Q: A tryptophan sits in a loop at the site on our target, a DUF6966 domain-containing protein from Stenotrophomonas.

The target sequence is: MSSANRALHAVVSELEALLRGDGERHWADWMRRVITQLEQGNPGAPESLLRAYGGMGSFNDLALGQDYSNGHFQWKADAGELNDRLDALRGRAWELARAIRDGTPGPR

The starting 78-residue minibinder is: LGPVSPLARKILRIFVSMAEEFSDEVGDPEFQQIADRYVFMLSAGSEELGRAVEELLASGEPVRRLREALDEQERLAD

Structure prediction before any mutation:
Amino acid sequence: MSSANRALHAVVSELEALLRGDGERHWADWMRRVITQLEQGNPGAPESLLRAYGGMGSFNDLALGQDYSNGHFQWKADAGELNDRLDALRGRAWELARAIRDGTPGPR
Amino acid sequence: LGPVSPLARKILRIFVSMAEEFSDEVGDPEFQQIADRYVFMLSAGSEELGRAVEELLASGEPVRRLREALDEQERLAD
């Protein structure tokens, strides 16, 4: 696995854990599929990730920390921290995936 | 409307960025469903903010008005 693919694998693994820990199964499962592709050496893995960022209501529009457990909506106490971390990981994953797909010498 | 919390500002930023990216589609039912969810989420932190966003969405220039509201909130956070 190349250095760039190792970096992407690490970031997407952190994304899966964050998403699954907050109950976002759909997007966590999406990240798991990308992880599997990276581990198999599938060159389509960056594009599979980038497809999550397109469209209205996509991964790019996701907010974490929603709590409906009391029959009404409220923010989790750590929602600020959850969304700050999502923002950072989501941005880095996008940069790495684009760099790999486009063949640009990317960040490490 | 006064300064909103950092969380509310981040959520507003996500919504405004989406509205700008899909500005040709703001009249679509899919956009309206997402907008309703954002109004709901914003209202949980501040009913005034939720109402303000709802009014901007009903205006004649919703995307421009939303950008102006976000820019004002970013200014207040400085």

How do they meet?

A: Every structure and binding effect here is computed, not measured. That tryptophan, the target's W75, touches the binder's L7 and I11 on helix 1 and M41 on helix 2. The target's M56 lies among the binder's F22, E25, E30, F31 and I34. The binder's I14, M18 and Y38 meet the target's D61, while binder K10 forms salt bridges with target D84 and D87. Each candidate is built on, and compared with, the best design so far: the incumbent.

Q: Would L7Y/I34M be a gain or a loss for binding?

A: A large predicted loss. L7 rests against the target's W75 and A79, and I34 against its M56, but the candidate cannot be placed reliably. Tyrosine may be too bulky, or methionine the wrong shape; the pair does not separate them. The starting design stays.

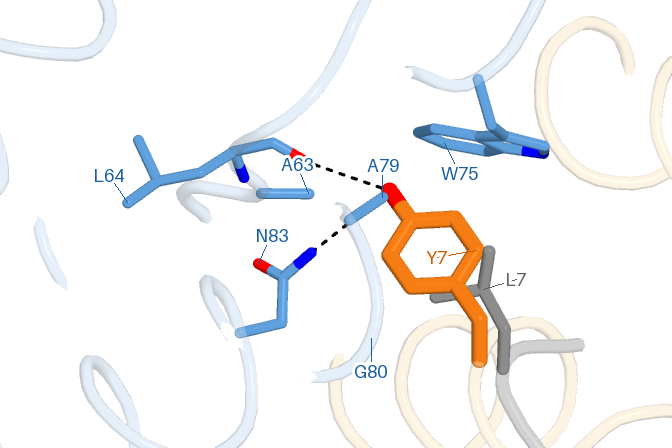
L7Y near target W75, A79 and N83, with the old side chain gray, the new one orange and target residues blue. Only one of the repeated predictions is pictured each time, with dashes for its possible hydrogen bonds; only those that persist from model to model count as bonds in the text.

Q: What does G45L do to affinity?

A: It raises predicted affinity greatly. Glycine at this helix 2 position makes no lasting contact, whereas leucine reaches the target's W75. It probably covers more of the indole ring, and it also favors a helix more than glycine does. G45L is carried forward in the new incumbent.

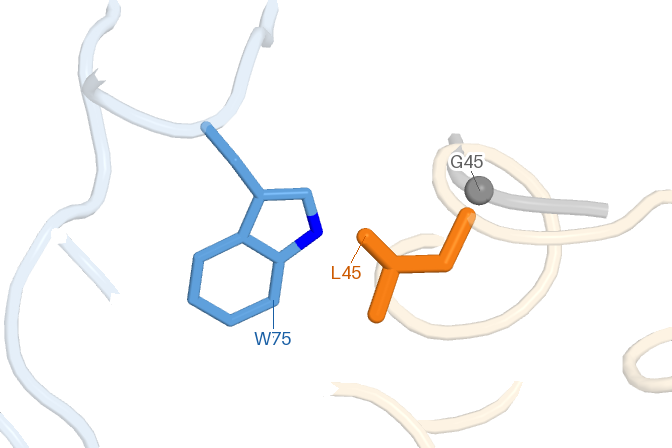
G45L beside the target's W75.

Q: Is the F22V candidate going to bind worse?

A: Yes, far worse in the prediction. From a binder loop, F22 spans the target's G55 and M56, while the smaller valine reaches only M56. Elsewhere, the binder's K10 loses its salt bridge to target D84 and nears the similarly charged target R90, so the cost may extend beyond the loop.

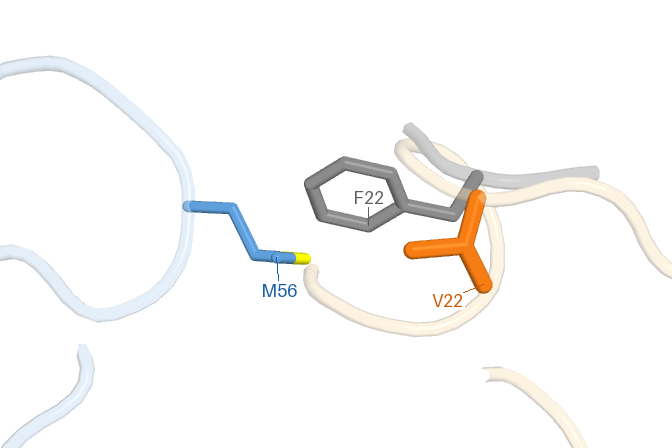
F22V beside the target's M56, with the old binder overlaid on the new pose.

Q: M18H would impair recognition of the target. True?

A: True, modelled recognition suffers badly. On helix 1, methionine lies against the target's D61; histidine meets its M56 instead, and the binder shifts. The binder's K10 again leaves target D84 and approaches R90. A rigid, polar ring may fit poorly where a flexible chain sits.

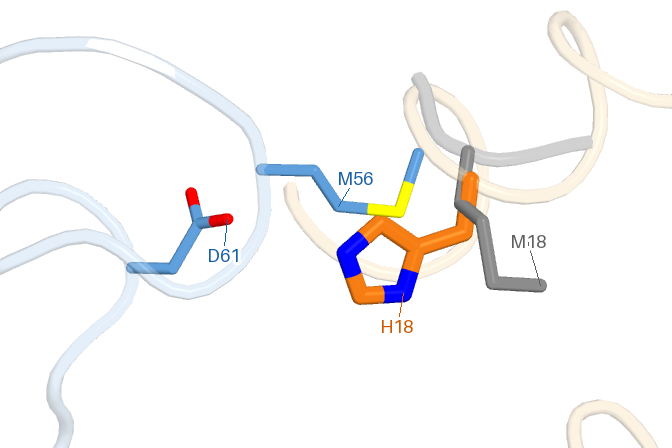
M18H with the target's M56 and D61, the old binder overlaid on the new pose.

Q: Does F22N strengthen the binder's hold?

A: No, predicted binding stays roughly where it is, and the incumbent keeps F22. Like valine, asparagine touches the target's M56 without reaching G55, but here the other contacts survive. That suggests neither the aromatic ring nor the G55 contact is essential.

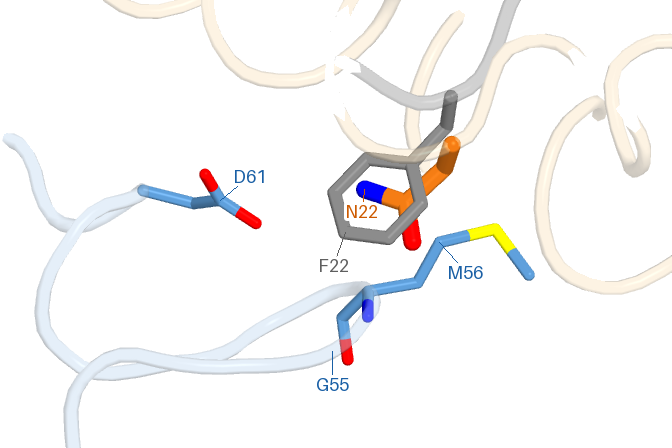
F22N with the target's G55, M56 and D61.

Q: With F31W, would the complex be more or less stable?

A: Less stable, as computed. Either ring on helix 2 contacts the target's M56, so the contacts do not explain the drop. The larger indole may simply fit less neatly.

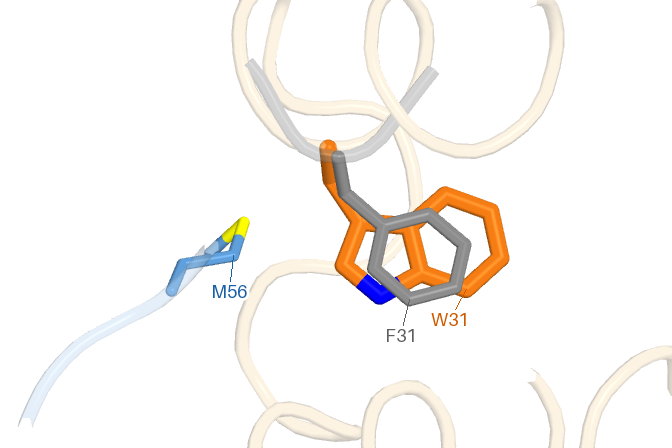
F31W beside the target's M56.

Q: Would I11L/F31V be a gain or a loss?

A: A heavy loss is predicted. The incumbent sets I11 against the target's W75 and F31 against its M56; the candidate has no dependable bound arrangement. Altered branching and a missing ring may disturb both hydrophobic patches, though neither change can be blamed alone.

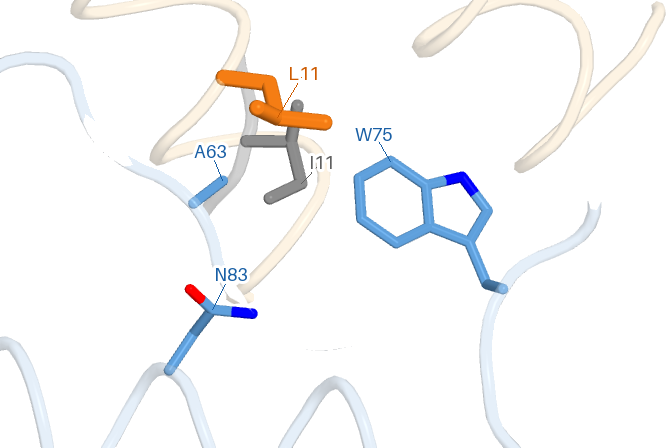
I11L near the target's A63, W75 and N83.

Q: What does F22M do to affinity?

A: It sharply reduces predicted affinity. Methionine keeps the target's M56 but not G55. The binder's M18 leaves target D61, and its K10 loses target D84 and nears R90. Valine also breaks that salt bridge while asparagine does not, so these indirect effects may matter more than hydrophobicity at position 22.

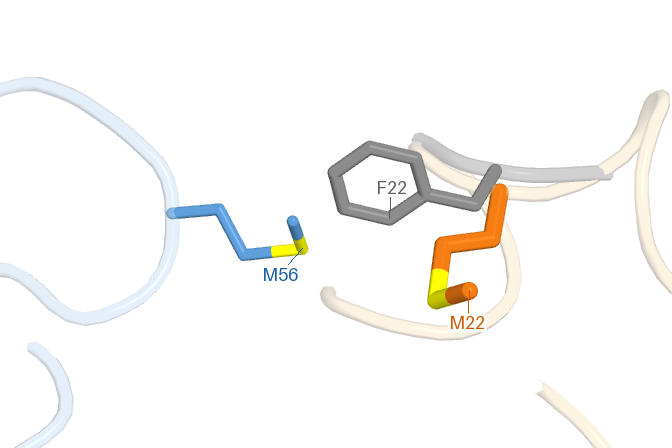
F22M beside the target's M56, with the old binder overlaid on the new pose.

Q: Is R37F going to bind worse?

A: Yes, it is expected to bind much worse. From helix 2, R37 hydrogen-bonds to the target's Q66 and Y68. Phenylalanine has no side-chain donor and only grazes them, which plausibly accounts for some of the loss. The salt bridge from binder K10 to target D84 also disappears.

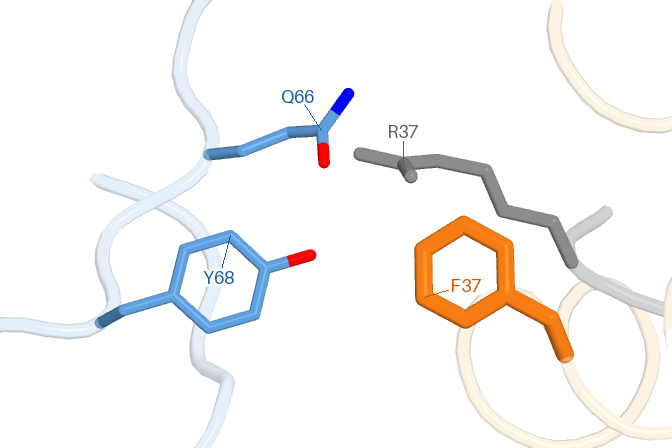
R37F near the target's Q66 and Y68.

Q: I11Y/M41T would impair recognition. True?

A: True, and severely, by the prediction. I11 touches the target's W75, while M41 lies against its Q66, F73 and W75 and makes a backbone hydrogen bond to W75. No trustworthy placement emerges for the candidate. Tyrosine could crowd the site, or threonine could fall short of it, but their effects are not separated.

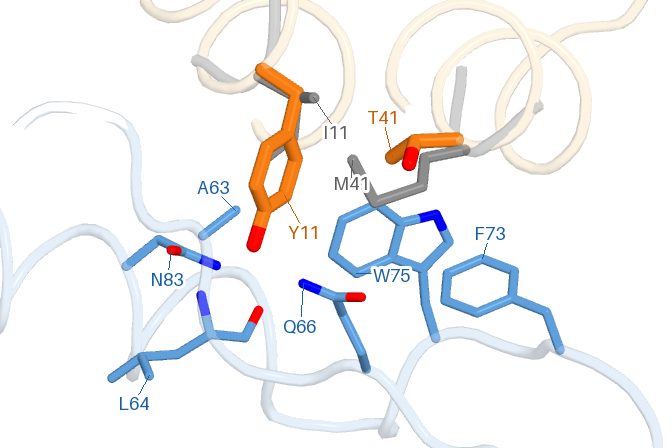
I11Y/M41T overlaid on the earlier pose, near the target's Q66, F73 and W75.

Q: Does L45M strengthen the hold on the target?

A: No, modelled binding gets weaker. Both side chains touch the target's W75, leaving the difference unexplained by contacts. Perhaps the more flexible methionine costs more to hold in place.

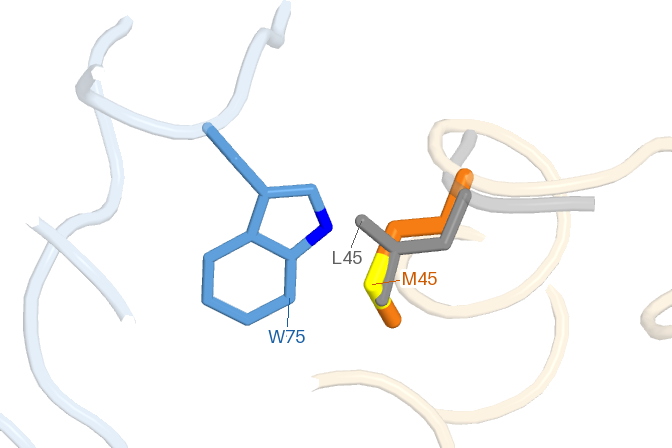
L45M beside the target's W75.

Q: If L7K goes in, is the complex more or less stable?

A: Much less stable, according to the prediction. Leucine offers a nonpolar surface to the target's W75 and A79, and with lysine the binder's position becomes uncertain. Burying a charge there is probably costly.

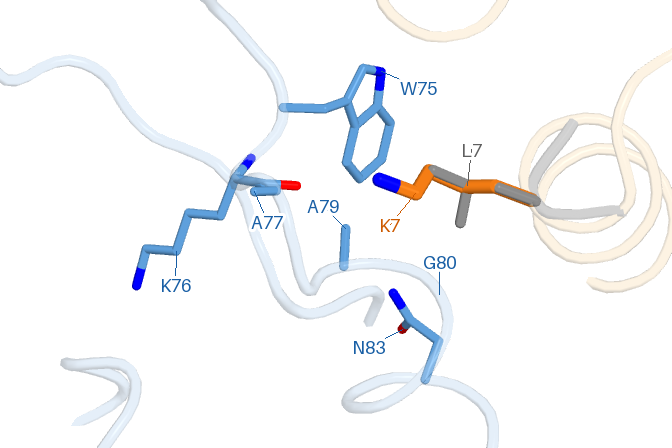
L7K overlaid on the earlier pose, near the target's W75, A79 and N83.

Q: Is L45W a gain or a loss for binding?

A: A large computed loss. Leucine sits against the target's W75, but tryptophan yields no reliable complex to inspect. Since glycine and methionine also trail leucine, this position seems to need a particular size and shape.

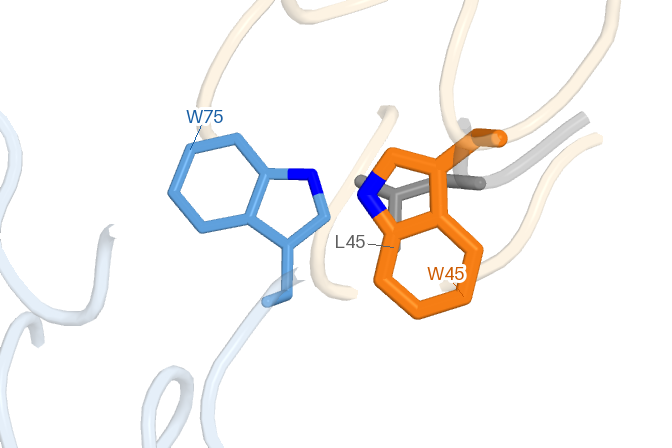
L45W beside the target's W75.

Q: How does F31L affect affinity?

A: Predicted affinity falls steeply. Phenylalanine reaches the target's M56, whereas leucine makes no consistent target contact. The binder's E25 also loses M56, and its R37 loses the hydrogen bond to target Q66. Leucine appears too short here, where tryptophan may be too large.

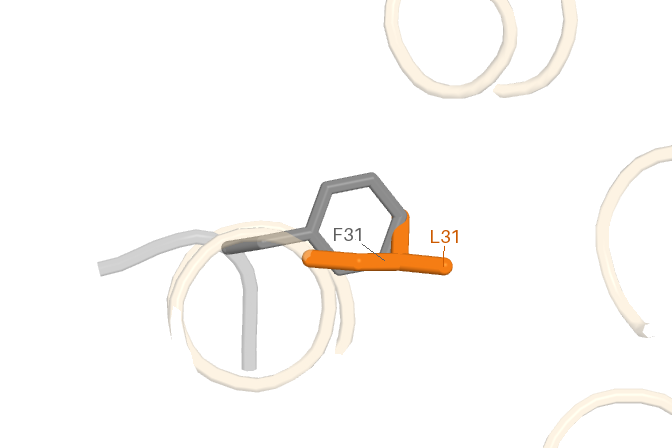
F31L, with the old binder overlaid on the new pose and no target residue near enough to draw.

Q: Does E21R strengthen the binder's hold?

A: Yes, it strengthens predicted binding. Glutamate on helix 1 only brushes the target's N60, while arginine forms a salt bridge with its D61. The binder's M18 also gains contact with target M56. Replacing a negative charge with a long, positive side chain near an aspartate is the likely benefit. E21R joins G45L in the incumbent.

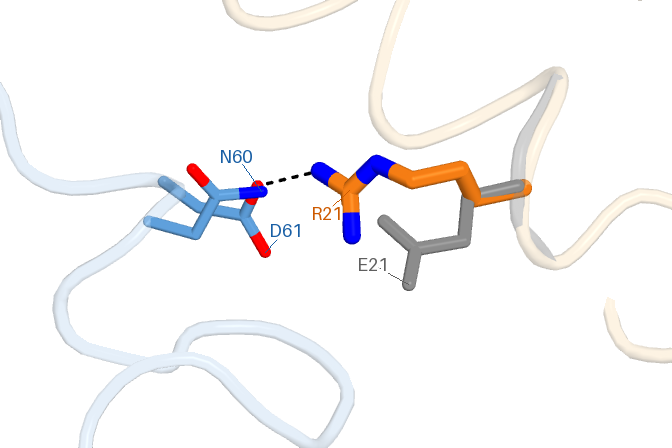
E21R near the target's N60 and D61.

Q: Would D28S make the complex more or less stable?

A: About equally stable, as modelled. The aspartate in this binder loop has no persistent target contact, and serine only skims the target's M56, apparently too lightly to matter. The incumbent keeps D28.

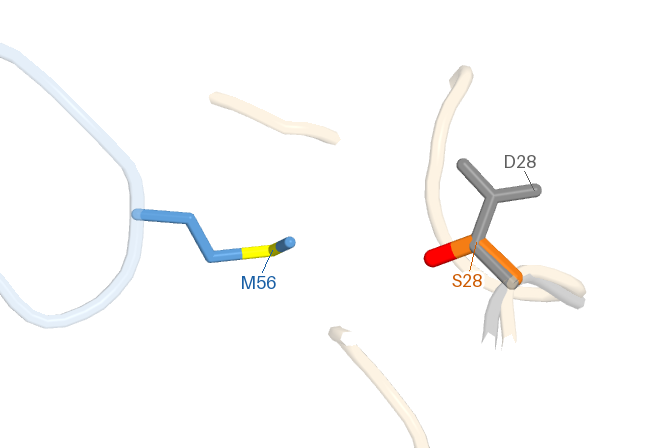
D28S near the target's M56.

Q: Would F40I/D78Q be a gain or a loss?

A: A predicted gain, and both changes are kept. On helix 2, isoleucine touches the target's F73, as phenylalanine does. At the binder's C-terminus, neither aspartate nor glutamine holds a target contact. A better fit or one less negative charge could help, but the contacts do not settle which change is responsible.

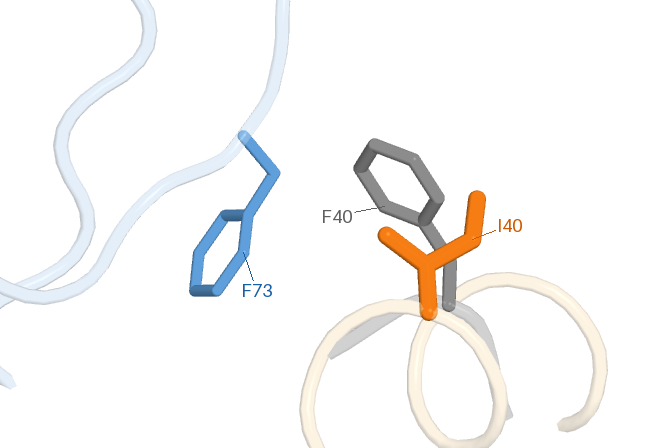
F40I beside the target's F73.

Q: Which design ranks best overall?

A: G45L/E21R/F40I/D78Q, which has a confidently modelled interface and is predicted to bind far better than the start.

Its sequence is: LGPVSPLARKILRIFVSMAERFSDEVGDPEFQQIADRYVIMLSALSEELGRAVEELLASGEPVRRLREALDEQERLAQ

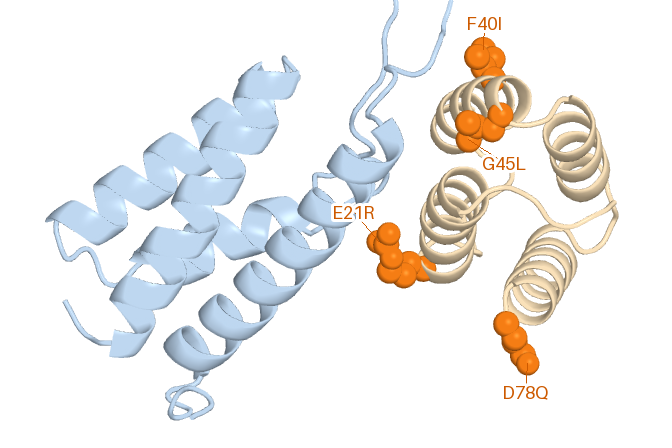
The whole final complex, with the target pale blue, the binder pale orange and side chains that differ from the start as orange spheres.

Q: What does this target want from a binder?

A: The predictions favor two closely fitted hydrophobic patches, supported by complementary charges. Around the target's W75, they favor the binder's aliphatic L7, I11, M41 and L45, with I40 and A44 against target F73. Around target M56, they favor phenylalanine at binder position 31, alongside M18 and I34. Position 22 accepts phenylalanine or asparagine, but not valine or methionine. Support for I11, I34, I40 and M41 rests only on contacts and paired changes.

For the target's acidic residues, they favor positive partners: binder R21 for D61, and binder K10 for D84 and D87. The binder's Y38 adds a hydrogen bond to the backbone of target D61. Arginine is preferred to phenylalanine at binder position 37, although its hydrogen bonds are not among the final contacts.

On the binder, the predictions argue against lysine at 7, histidine at 18, leucine or tryptophan at 31, and glycine, methionine or tryptophan at 45. Within the nonpolar patches, shape appears to count for more than bulk.